Student: The target is a GatB/YqeY domain-containing protein from Anaerolineae, possibly a single domain of it: MNTQTQEPIRERLKIGLKAAMKARQHEVVSVLRSALSAIDNAEAVPLDASMVAVVGRLNEVARKELSEEQMRAIVQTEVDALKSSIADYQTLGKAEEAEQLQTQWEALNQYLF

The starting binder is a nanobody: QVQLQESGGGLVQAGGSLRLSCKASGIIFSRAMVTWYRQAPGKERELVALINSEGLTATVDSVKGRFTISRDNVQNTVYLEMNNLKPEDTAVYYCNAKVFFLGREYWGQGTQVTVSS

The predicted pose of the binder on its target:
């Protein structure tokens, strides 16, 4: 659903987080909060600190707001880490732990469409 | 910048013990799932033990009862206590950390464990 009316992924994650809290879906709440934190953390990193210092316009380029594509890439990275951990738990016969992460994977992965 | 550094490997006689350490910097270690893998010459890397962020531990059957994994979130370190070592435990041991919500999979450089008969 990639129409011109779709909210940015950050806003969609926030809406989903509120719904998961209302539904008391603990694992979903956890993964959506963590995805939002990963986005916020990436925005705290200067785009190019050496370039900012050389250009002399620190107040204009102090922080970069992430594009939709950059935020989606951060979420994709979280989804890939979940998938790797699911595989480790499956190898160790930890089916309940793998299922818990599978729930988180499914909940987060939907935001990449 | 994330770094994992393994230590504690070496040469030991069969029946002996070693304690491996995996010290982390640059990540939120308390939220990491940490896994030990090992790779013997000519073999594929295999999972050995895992400790998740909540303290749940698991080991593969071949080392169950002999290896114990633990973590110290204050020192950002995971330990692999290896007892009753056997020649088939000889391998390079790798520490791996997955921090689901802040980054990717991270690997250490490995530490050699050699068990002589």
């Amino acid at each position: 659903m990639n129409t011109q009316t779709q909210e940015p992924i950050r806003e969609r994650l926030k809406i989903g987080l509120k719904a998961a809290m209302k539904a008391r879906q603990h694992e979903v709440v956890s993964v959506l909060r963590s995805a939002l934190s990963a986005i916020d953390n990436a925005e705290a990193v200067p785009l190019d600190a050496s370039m900012v210092a050389v250009v002399g316009r620190l107040n204009e380029v102090a922080r970069k707001e992430l594009s939709e594509e950059q935020m989606r890439a951060i979420v994709q990275t979280e989804v890939d880490a979940l998938k790797s951990s699911i595989a480790d738990y499956q190898t160790l016969g930890k089916a309940e732990e793998a299922e818990q992460l599978q729930t988180q994977w499914e909940a987060l992965n939907q935001y990449l469409f | 910048q994330v770094q994992l550094q393994e230590s504690g490997g070496g040469l030991v006689q069969a029946g002996g013990s070693l304690r491996l350490s995996c010290k982390a910097s640059g990540i939120i270690f308390s939220r990491a799932m940490v896994t030990w893998y090992r790779q013997a010459p000519g073999k594929e890397r295999e999972l050995v033990a895992l400790i998740n962020s909540e303290g749940l531990t698991a080991t593969v059957d071949s080392v169950k009862g002999r290896f114990t994994i633990s973590r110290d979130n204050v020192q950002n370190t995971v330990y692999l206590e290896m007892n009753n070592l056997k020649p088939e435990d000889t391998a390079v041991y790798y520490c791996n950390a997955k921090v689901f919500f802040l980054g990717r999979e991270y690997w250490g450089q490995g530490t050699q464990v050699t068990v002589s008969s």

Where do they meet?

Tutor: Mostly along the target's helices. Numbering runs sequentially along each chain, with no antibody scheme. The binder's framework Tyr37 and CDR3 Lys98 engage target Asp88, while CDR2 covers target Tyr89 and Leu92. Further along, CDR3 reaches target Ser34, Glu78 and Leu82. All these structures and binding effects are predictions, so experiments could tell a different story.

Student: Binder Ala58, in CDR2, rests against target Leu92 and Lys94. What does A58M do?

Tutor: Computed binding drops sharply, and the mutant cannot be placed reliably on the target. There may be too little room for methionine. The starting design remains our reference, the best so far.

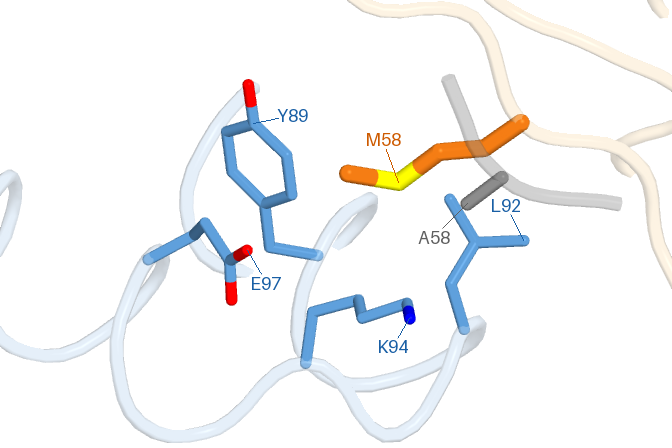
A58M is shown with the old side chain gray, the new one orange, and target Tyr89, Leu92, Lys94 and Glu97 blue. Dashes in these pictures mark polar contacts in a single prediction; the text goes by what most predictions agree on, which may be fewer bonds.

Student: Binder Lys98 forms a salt bridge with target Asp88 and contacts Ser84 and Ser85, while binder Phe100 meets target Leu82. What about K98N with F100Y?

Tutor: The calculation disfavors the pair and gives no dependable pose. Losing the positive charge beside target Asp88 is a plausible cause, though the added hydroxyl could also matter.

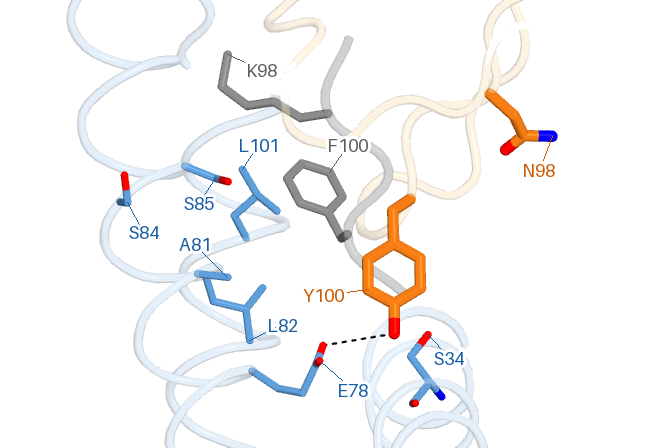
K98N and F100Y appear with target Ala81, Leu82, Ser84 and Ser85.

Student: Suppose that same lysine changes through K98R, together with F101L, where the binder's phenylalanine leans on target Ser34.

Tutor: This mutant is predicted to bind more tightly and becomes the reference. Arg98 keeps the salt bridge and contacts target Ala81 and Ser84. Leu101 still touches target Ser34, which now hydrogen-bonds to the binder backbone at 100 and 101. Arginine's reach or a better-seated loop could explain the gain.

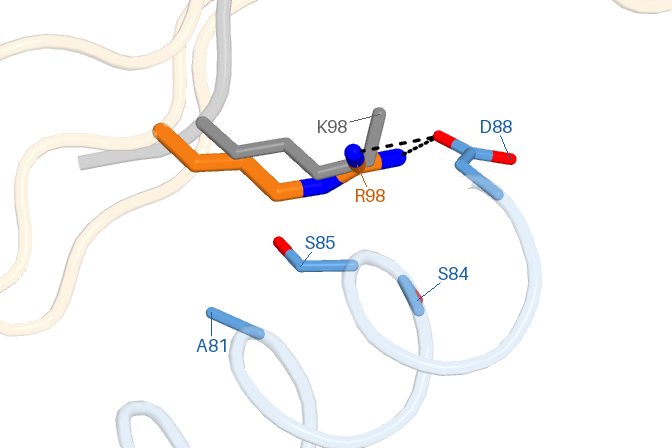
K98R is shown beside target Ala81, Ser84, Ser85 and Asp88.

Student: In CDR2, Leu50 lies against target Tyr89 and Leu92, and binder Thr59 grazes that leucine. How do L50Y and T59D fare together?

Tutor: They underperform badly in silico, leaving the pose uncertain. A bulky ring may crowd this hydrophobic patch, or a carboxylate may be unwelcome next to it.

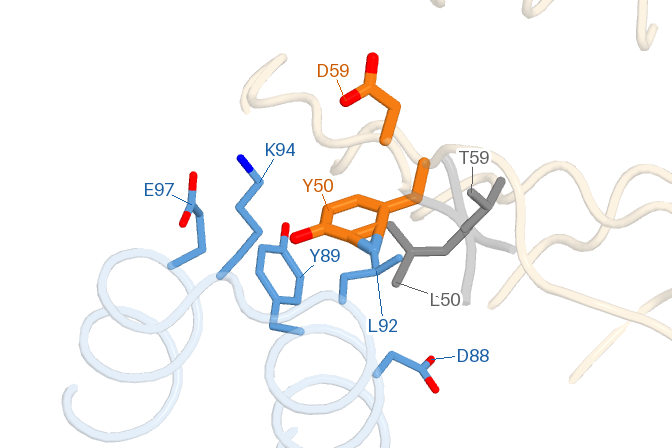
L50Y and T59D appear with target Asp88, Tyr89, Leu92 and Lys94.

Student: Binder Leu101 has its contact and backbone bond with target Ser34, while binder Leu102 only brushes target Ala38 and Asn41. What follows from L101K with L102S?

Tutor: Computed binding is essentially unchanged, so the reference stays. Lys101 retains the backbone bond, Ser102 skims target Ser34 and Glu78, and binder Phe100 loses a contact with target Ala81. Neither leucine side chain seems essential.

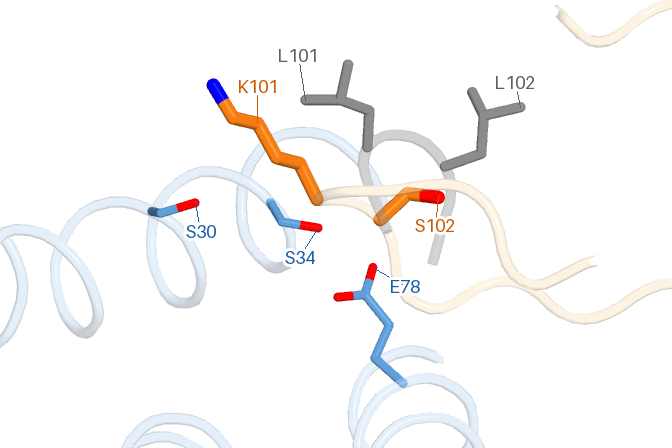
L101K and L102S are drawn near target Ser30, Ser34 and Glu78, with the old binder overlaid on the new pose.

Student: And L102Y with R104W? Like Leu102, CDR3 Arg104 makes only a glancing contact, in its case with target Thr77.

Tutor: The calculation has no real preference, and neither substitution is kept. Tyr102 settles against target Asn41, but binder Leu101 loses its backbone bond to target Ser34. The two effects may cancel.

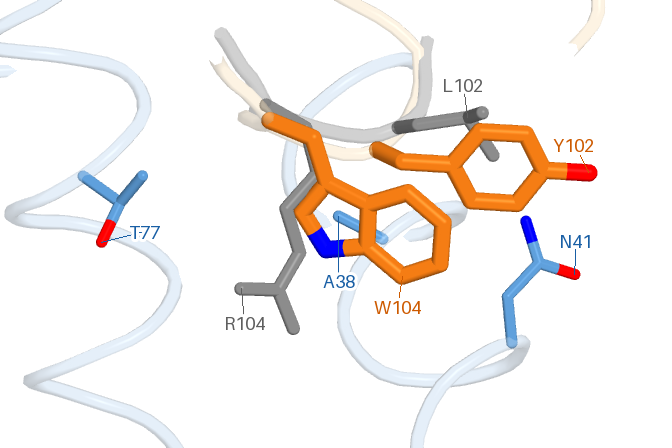
L102Y and R104W appear with target Ala38, Asn41 and Thr77.

Student: L101G removes the binder side chain that rests on target Ser34. What happens?

Tutor: Computed binding goes up, making this the reference. The Gly101 backbone hydrogen-bonds to target Ser37, Asn41 and Glu78, and to the backbone of Ala38. Binder Gly103 gains a backbone bond to target Glu78, while binder Phe100 loses its bond to target Ser34. Glycine's small size and flexibility probably let the loop's main chain approach these polar groups.

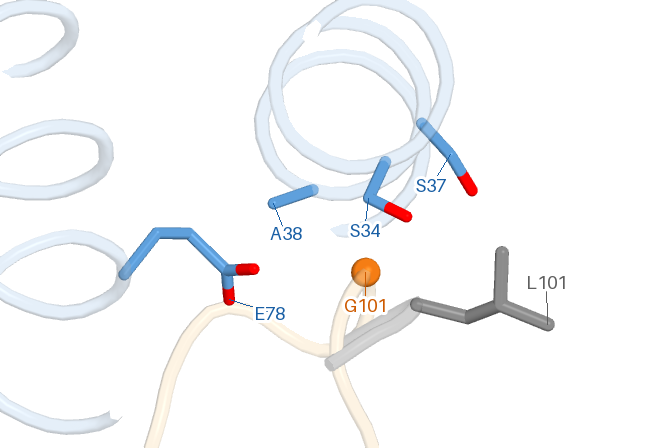
L101G is shown with target Ser34, Ser37, Ala38 and Glu78.

Student: Binder Arg98 now touches target Ser84, hydrogen-bonds to Ser85 and pairs with Asp88. Binder Leu102 grazes target Ala38, Asn41 and Glu78. What of R98K with L102G?

Tutor: The mutant is predicted to bind far more weakly. Lys98 keeps the salt bridge but lacks the serine hydrogen bond, and Gly102 retains the faint contacts. Binder Met33 and Ala58 even gain contacts, with target Asp88 and Lys94 respectively. The lost bond may matter, or three consecutive glycines may leave the loop too floppy.

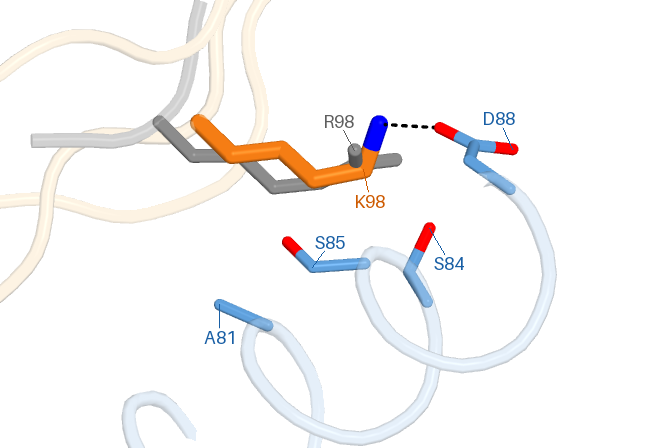
R98K is drawn beside target Ala81, Ser84, Ser85 and Asp88.

Student: Met33, in CDR1, sits against target Ser85 and Tyr89. How does M33S compare?

Tutor: It is strongly disfavored by the calculation, and no trustworthy pose emerges. As the only substitution, it suggests that methionine's long nonpolar chain fills space that serine cannot.

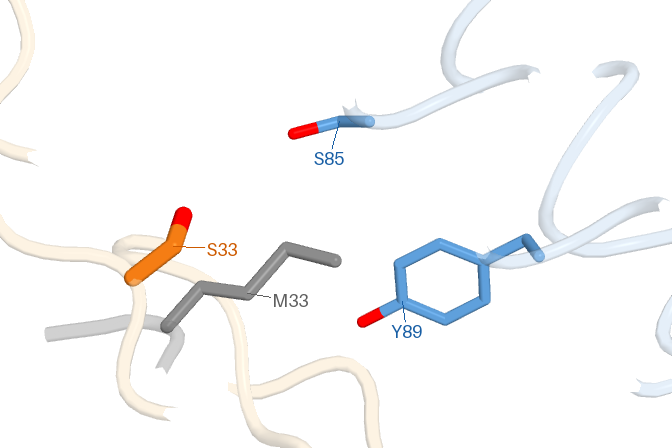
M33S appears with target Ser85 and Tyr89.

Student: Binder Phe100 covers target Ala81 and Leu82, and the binder's Gly103 backbone bonds to target Glu78. What do F100E and G103K do?

Tutor: Together they are predicted to destabilize the complex greatly, with its arrangement left in doubt. Glutamate probably suits that nonpolar patch poorly, and lysine could distort the loop.

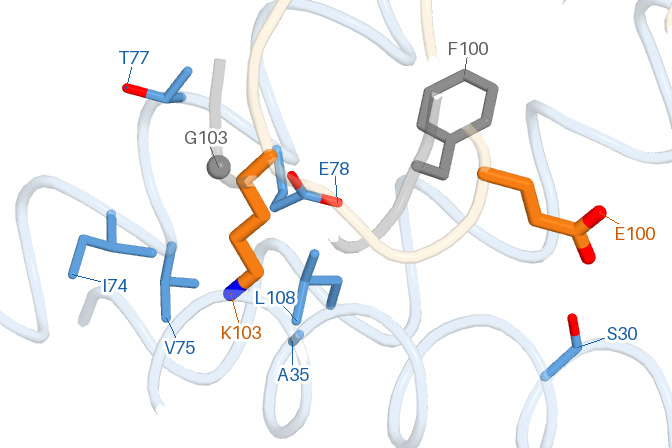
F100E and G103K are overlaid on the earlier pose, near target Ile74, Thr77 and Glu78.

Student: Target Tyr89 touches binder Met33 and hydrogen-bonds with CDR2 Asn52. What about M33H with N52M?

Tutor: Computed binding falls steeply, and there is no reliable structure to inspect. Histidine may fit less well than flexible methionine, while methionine at 52 is a poor stand-in for a hydrogen-bonding amide.

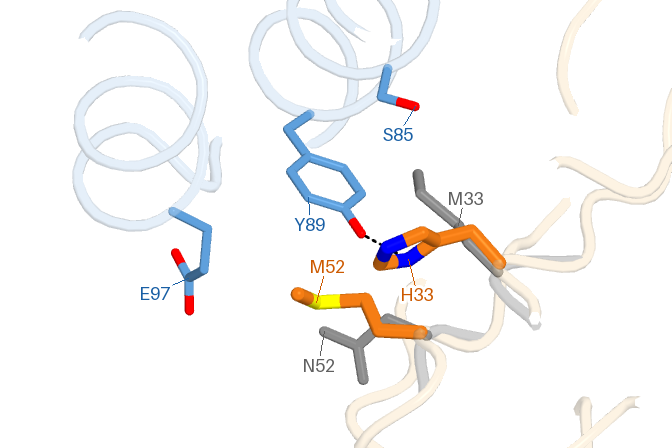
M33H and N52M are shown with target Ser85, Tyr89 and Glu97.

Student: Binder Gly103 bonds to target Glu78, and binder Arg104 just reaches target Thr77 and Glu78. How does G103S with R104F turn out?

Tutor: It underperforms the reference in silico. Both positions keep their contacts, and binder Gly101 adds a backbone bond to target Ser34, so the contacts don't explain the decline.

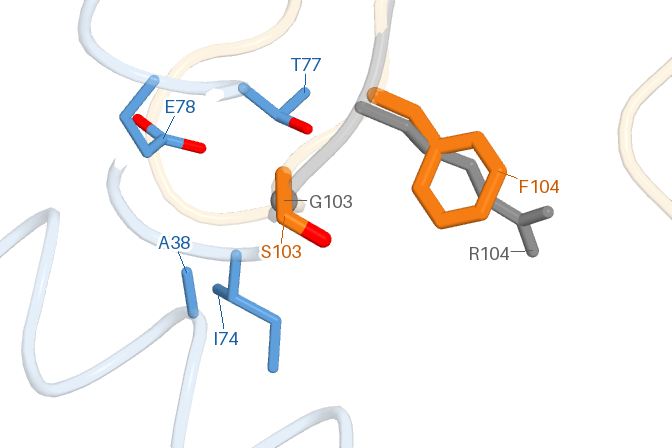
G103S and R104F appear with target Ala38, Ile74, Thr77 and Glu78.

Student: Consider L50V with N52L, at the binder leucine on target Tyr89 and Leu92 and the asparagine bonded to that tyrosine.

Tutor: Much weaker binding is predicted, without a convincing pose. Valine may be too short to cover the patch, and leucine's side chain cannot hydrogen-bond. Either could be responsible.

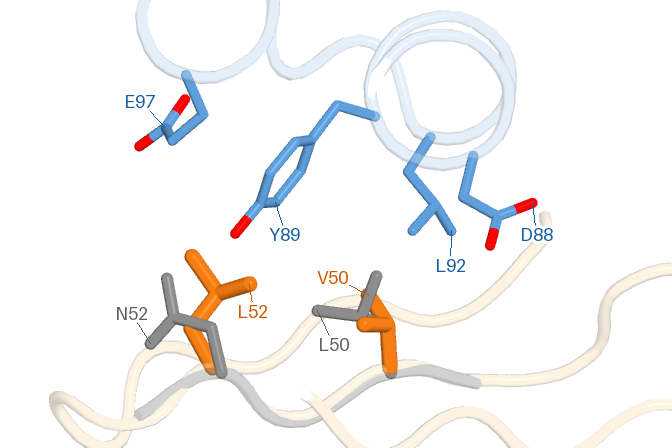
L50V and N52L are overlaid on the earlier pose, beside target Asp88, Tyr89, Leu92 and Glu97.

Student: CDR1 Thr35 hardly contacts target Asp88, and binder Leu102 remains at the fringe of target Ala38, Asn41 and Glu78. What comes of T35N with L102Y?

Tutor: Computed binding goes down. Asn35 stays marginal to target Asp88, and Tyr102 only brushes target Ala38 and Glu78. Such small contact changes offer no clear cause.

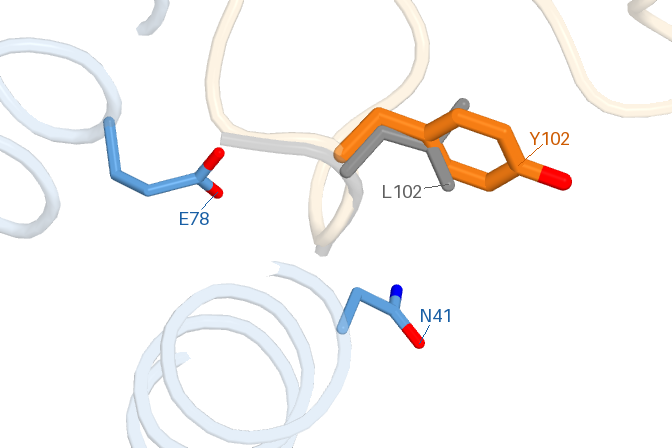
L102Y is drawn with target Asn41 and Glu78.

Student: What if R98K accompanies F100I? The binder's arginine engages target Ser84, Ser85 and Asp88, and its phenylalanine target Ala81 and Leu82.

Tutor: The calculation heavily disfavors this mutant. Lys98 again keeps the salt bridge without the bond to target Ser85, and Ile100 finds no lasting contact. Binder Gly101 loses its bond to target Ala38, although binder Glu105 gains one to target Ser84. The ring may help seat the whole loop, but its effect is entangled with arginine's.

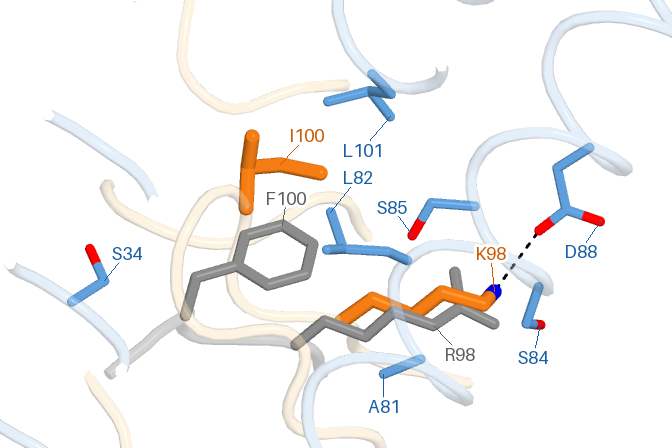
R98K and F100I appear with target Ala81, Leu82, Ser85 and Asp88.

Student: And N52T alone, where the binder hydrogen-bonds to target Tyr89?

Tutor: It is predicted to bind more weakly. Thr52 merely grazes the tyrosine, and binder Leu56 loses contact with target Glu97. Threonine is polar but probably lacks asparagine's reach.

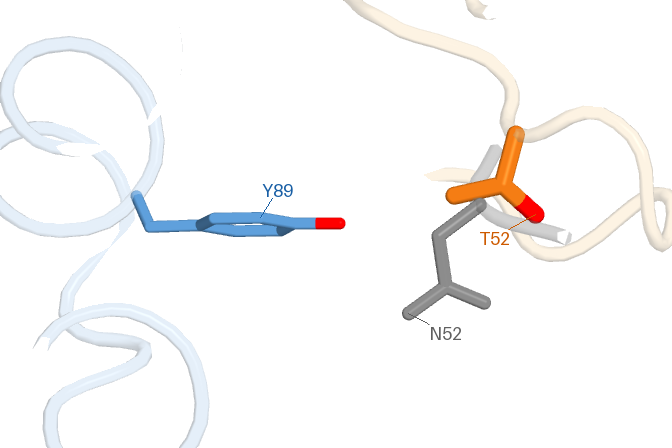
N52T is shown beside target Tyr89.

Student: How about T35K with L102D, at the binder's light contacts with target Asp88 and with target Ala38, Asn41 and Glu78?

Tutor: The pair is predicted to destabilize the complex. Lys35 forms a salt bridge with target Asp88 and Asp102 skims target Glu78, but the pose shifts. Binder Tyr37 and Leu47 lose target Asp88, and binder Met33 loses target Ser85. Binder Leu50, Glu54 and Leu56 pick up target Asp88, Gln100 and Tyr89 respectively, apparently without compensating. Repulsion between the new aspartate and target Glu78 may contribute too.

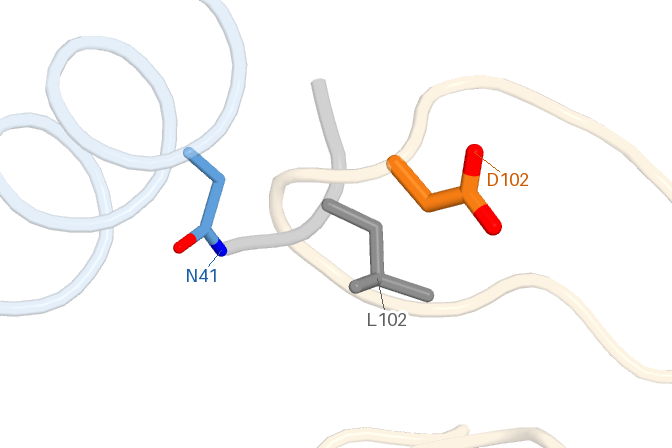
L102D appears with target Asn41.

Student: Binder Met33 contacts target Ser85 and Tyr89, and binder Gly101 bonds to target Ser37, Ala38, Asn41 and Glu78. What do M33T and G101R give?

Tutor: A large fall in computed binding. Thr33 makes no consistent contact, and Arg101 keeps backbone bonds only to target Ala38 and Asn41. Binder Arg98 and Gly103 lose their bonds to target Ser85 and Glu78, though binder Phe100 and Leu102 gain contacts with target Glu78 and Asn41. Lost packing at 33 and added bulk at 101 are both plausible causes.

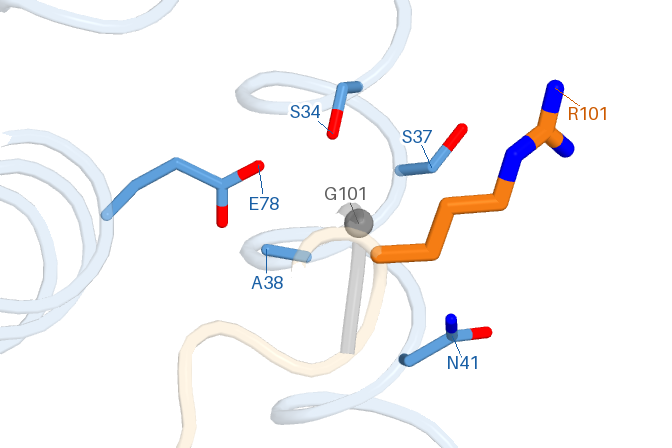
G101R is drawn with target Ser34, Ser37, Ala38, Asn41 and Glu78.

Student: Which design is best overall?

Tutor: The one carrying K98R and glycine at 101, reached through F101L and then L101G. It far outperforms the start in silico, with moderate confidence in its predicted interface: QVQLQESGGGLVQAGGSLRLSCKASGIIFSRAMVTWYRQAPGKERELVALINSEGLTATVDSVKGRFTISRDNVQNTVYLEMNNLKPEDTAVYYCNARVFGLGREYWGQGTQVTVSS

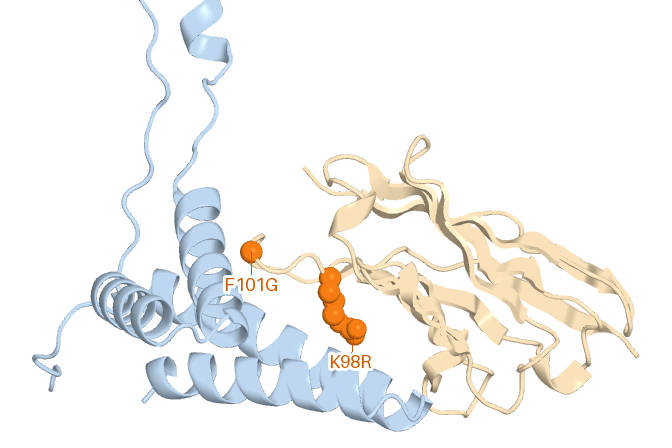
The whole final complex shows the target pale blue and the binder pale orange, with side chains that differ from the start as orange spheres.

Student: So what does this target want from a binder?

Tutor: The predictions favor arginine at binder position 98, engaging target Ser85 and Asp88, with binder Tyr37 also bonding to that aspartate. They favor nonpolar packing around target Tyr89 and Leu92 from binder Met33, Leu47, Leu50 and a small Ala58, plus a hydrogen bond from Asn52. In CDR3, they favor Phe100 over target Ala81 and Leu82, and glycines at 101 and 103 presenting backbone to the target's polar groups. Single substitutions support the choices at 33, 52, 58 and 101 most directly, while 102 and 104 make little contact.

They argue against shortening binder Met33 or Asn52, enlarging Ala58, resizing Leu50 or replacing Phe100, and against adding a salt bridge at the expense of the contacts already surrounding target Asp88.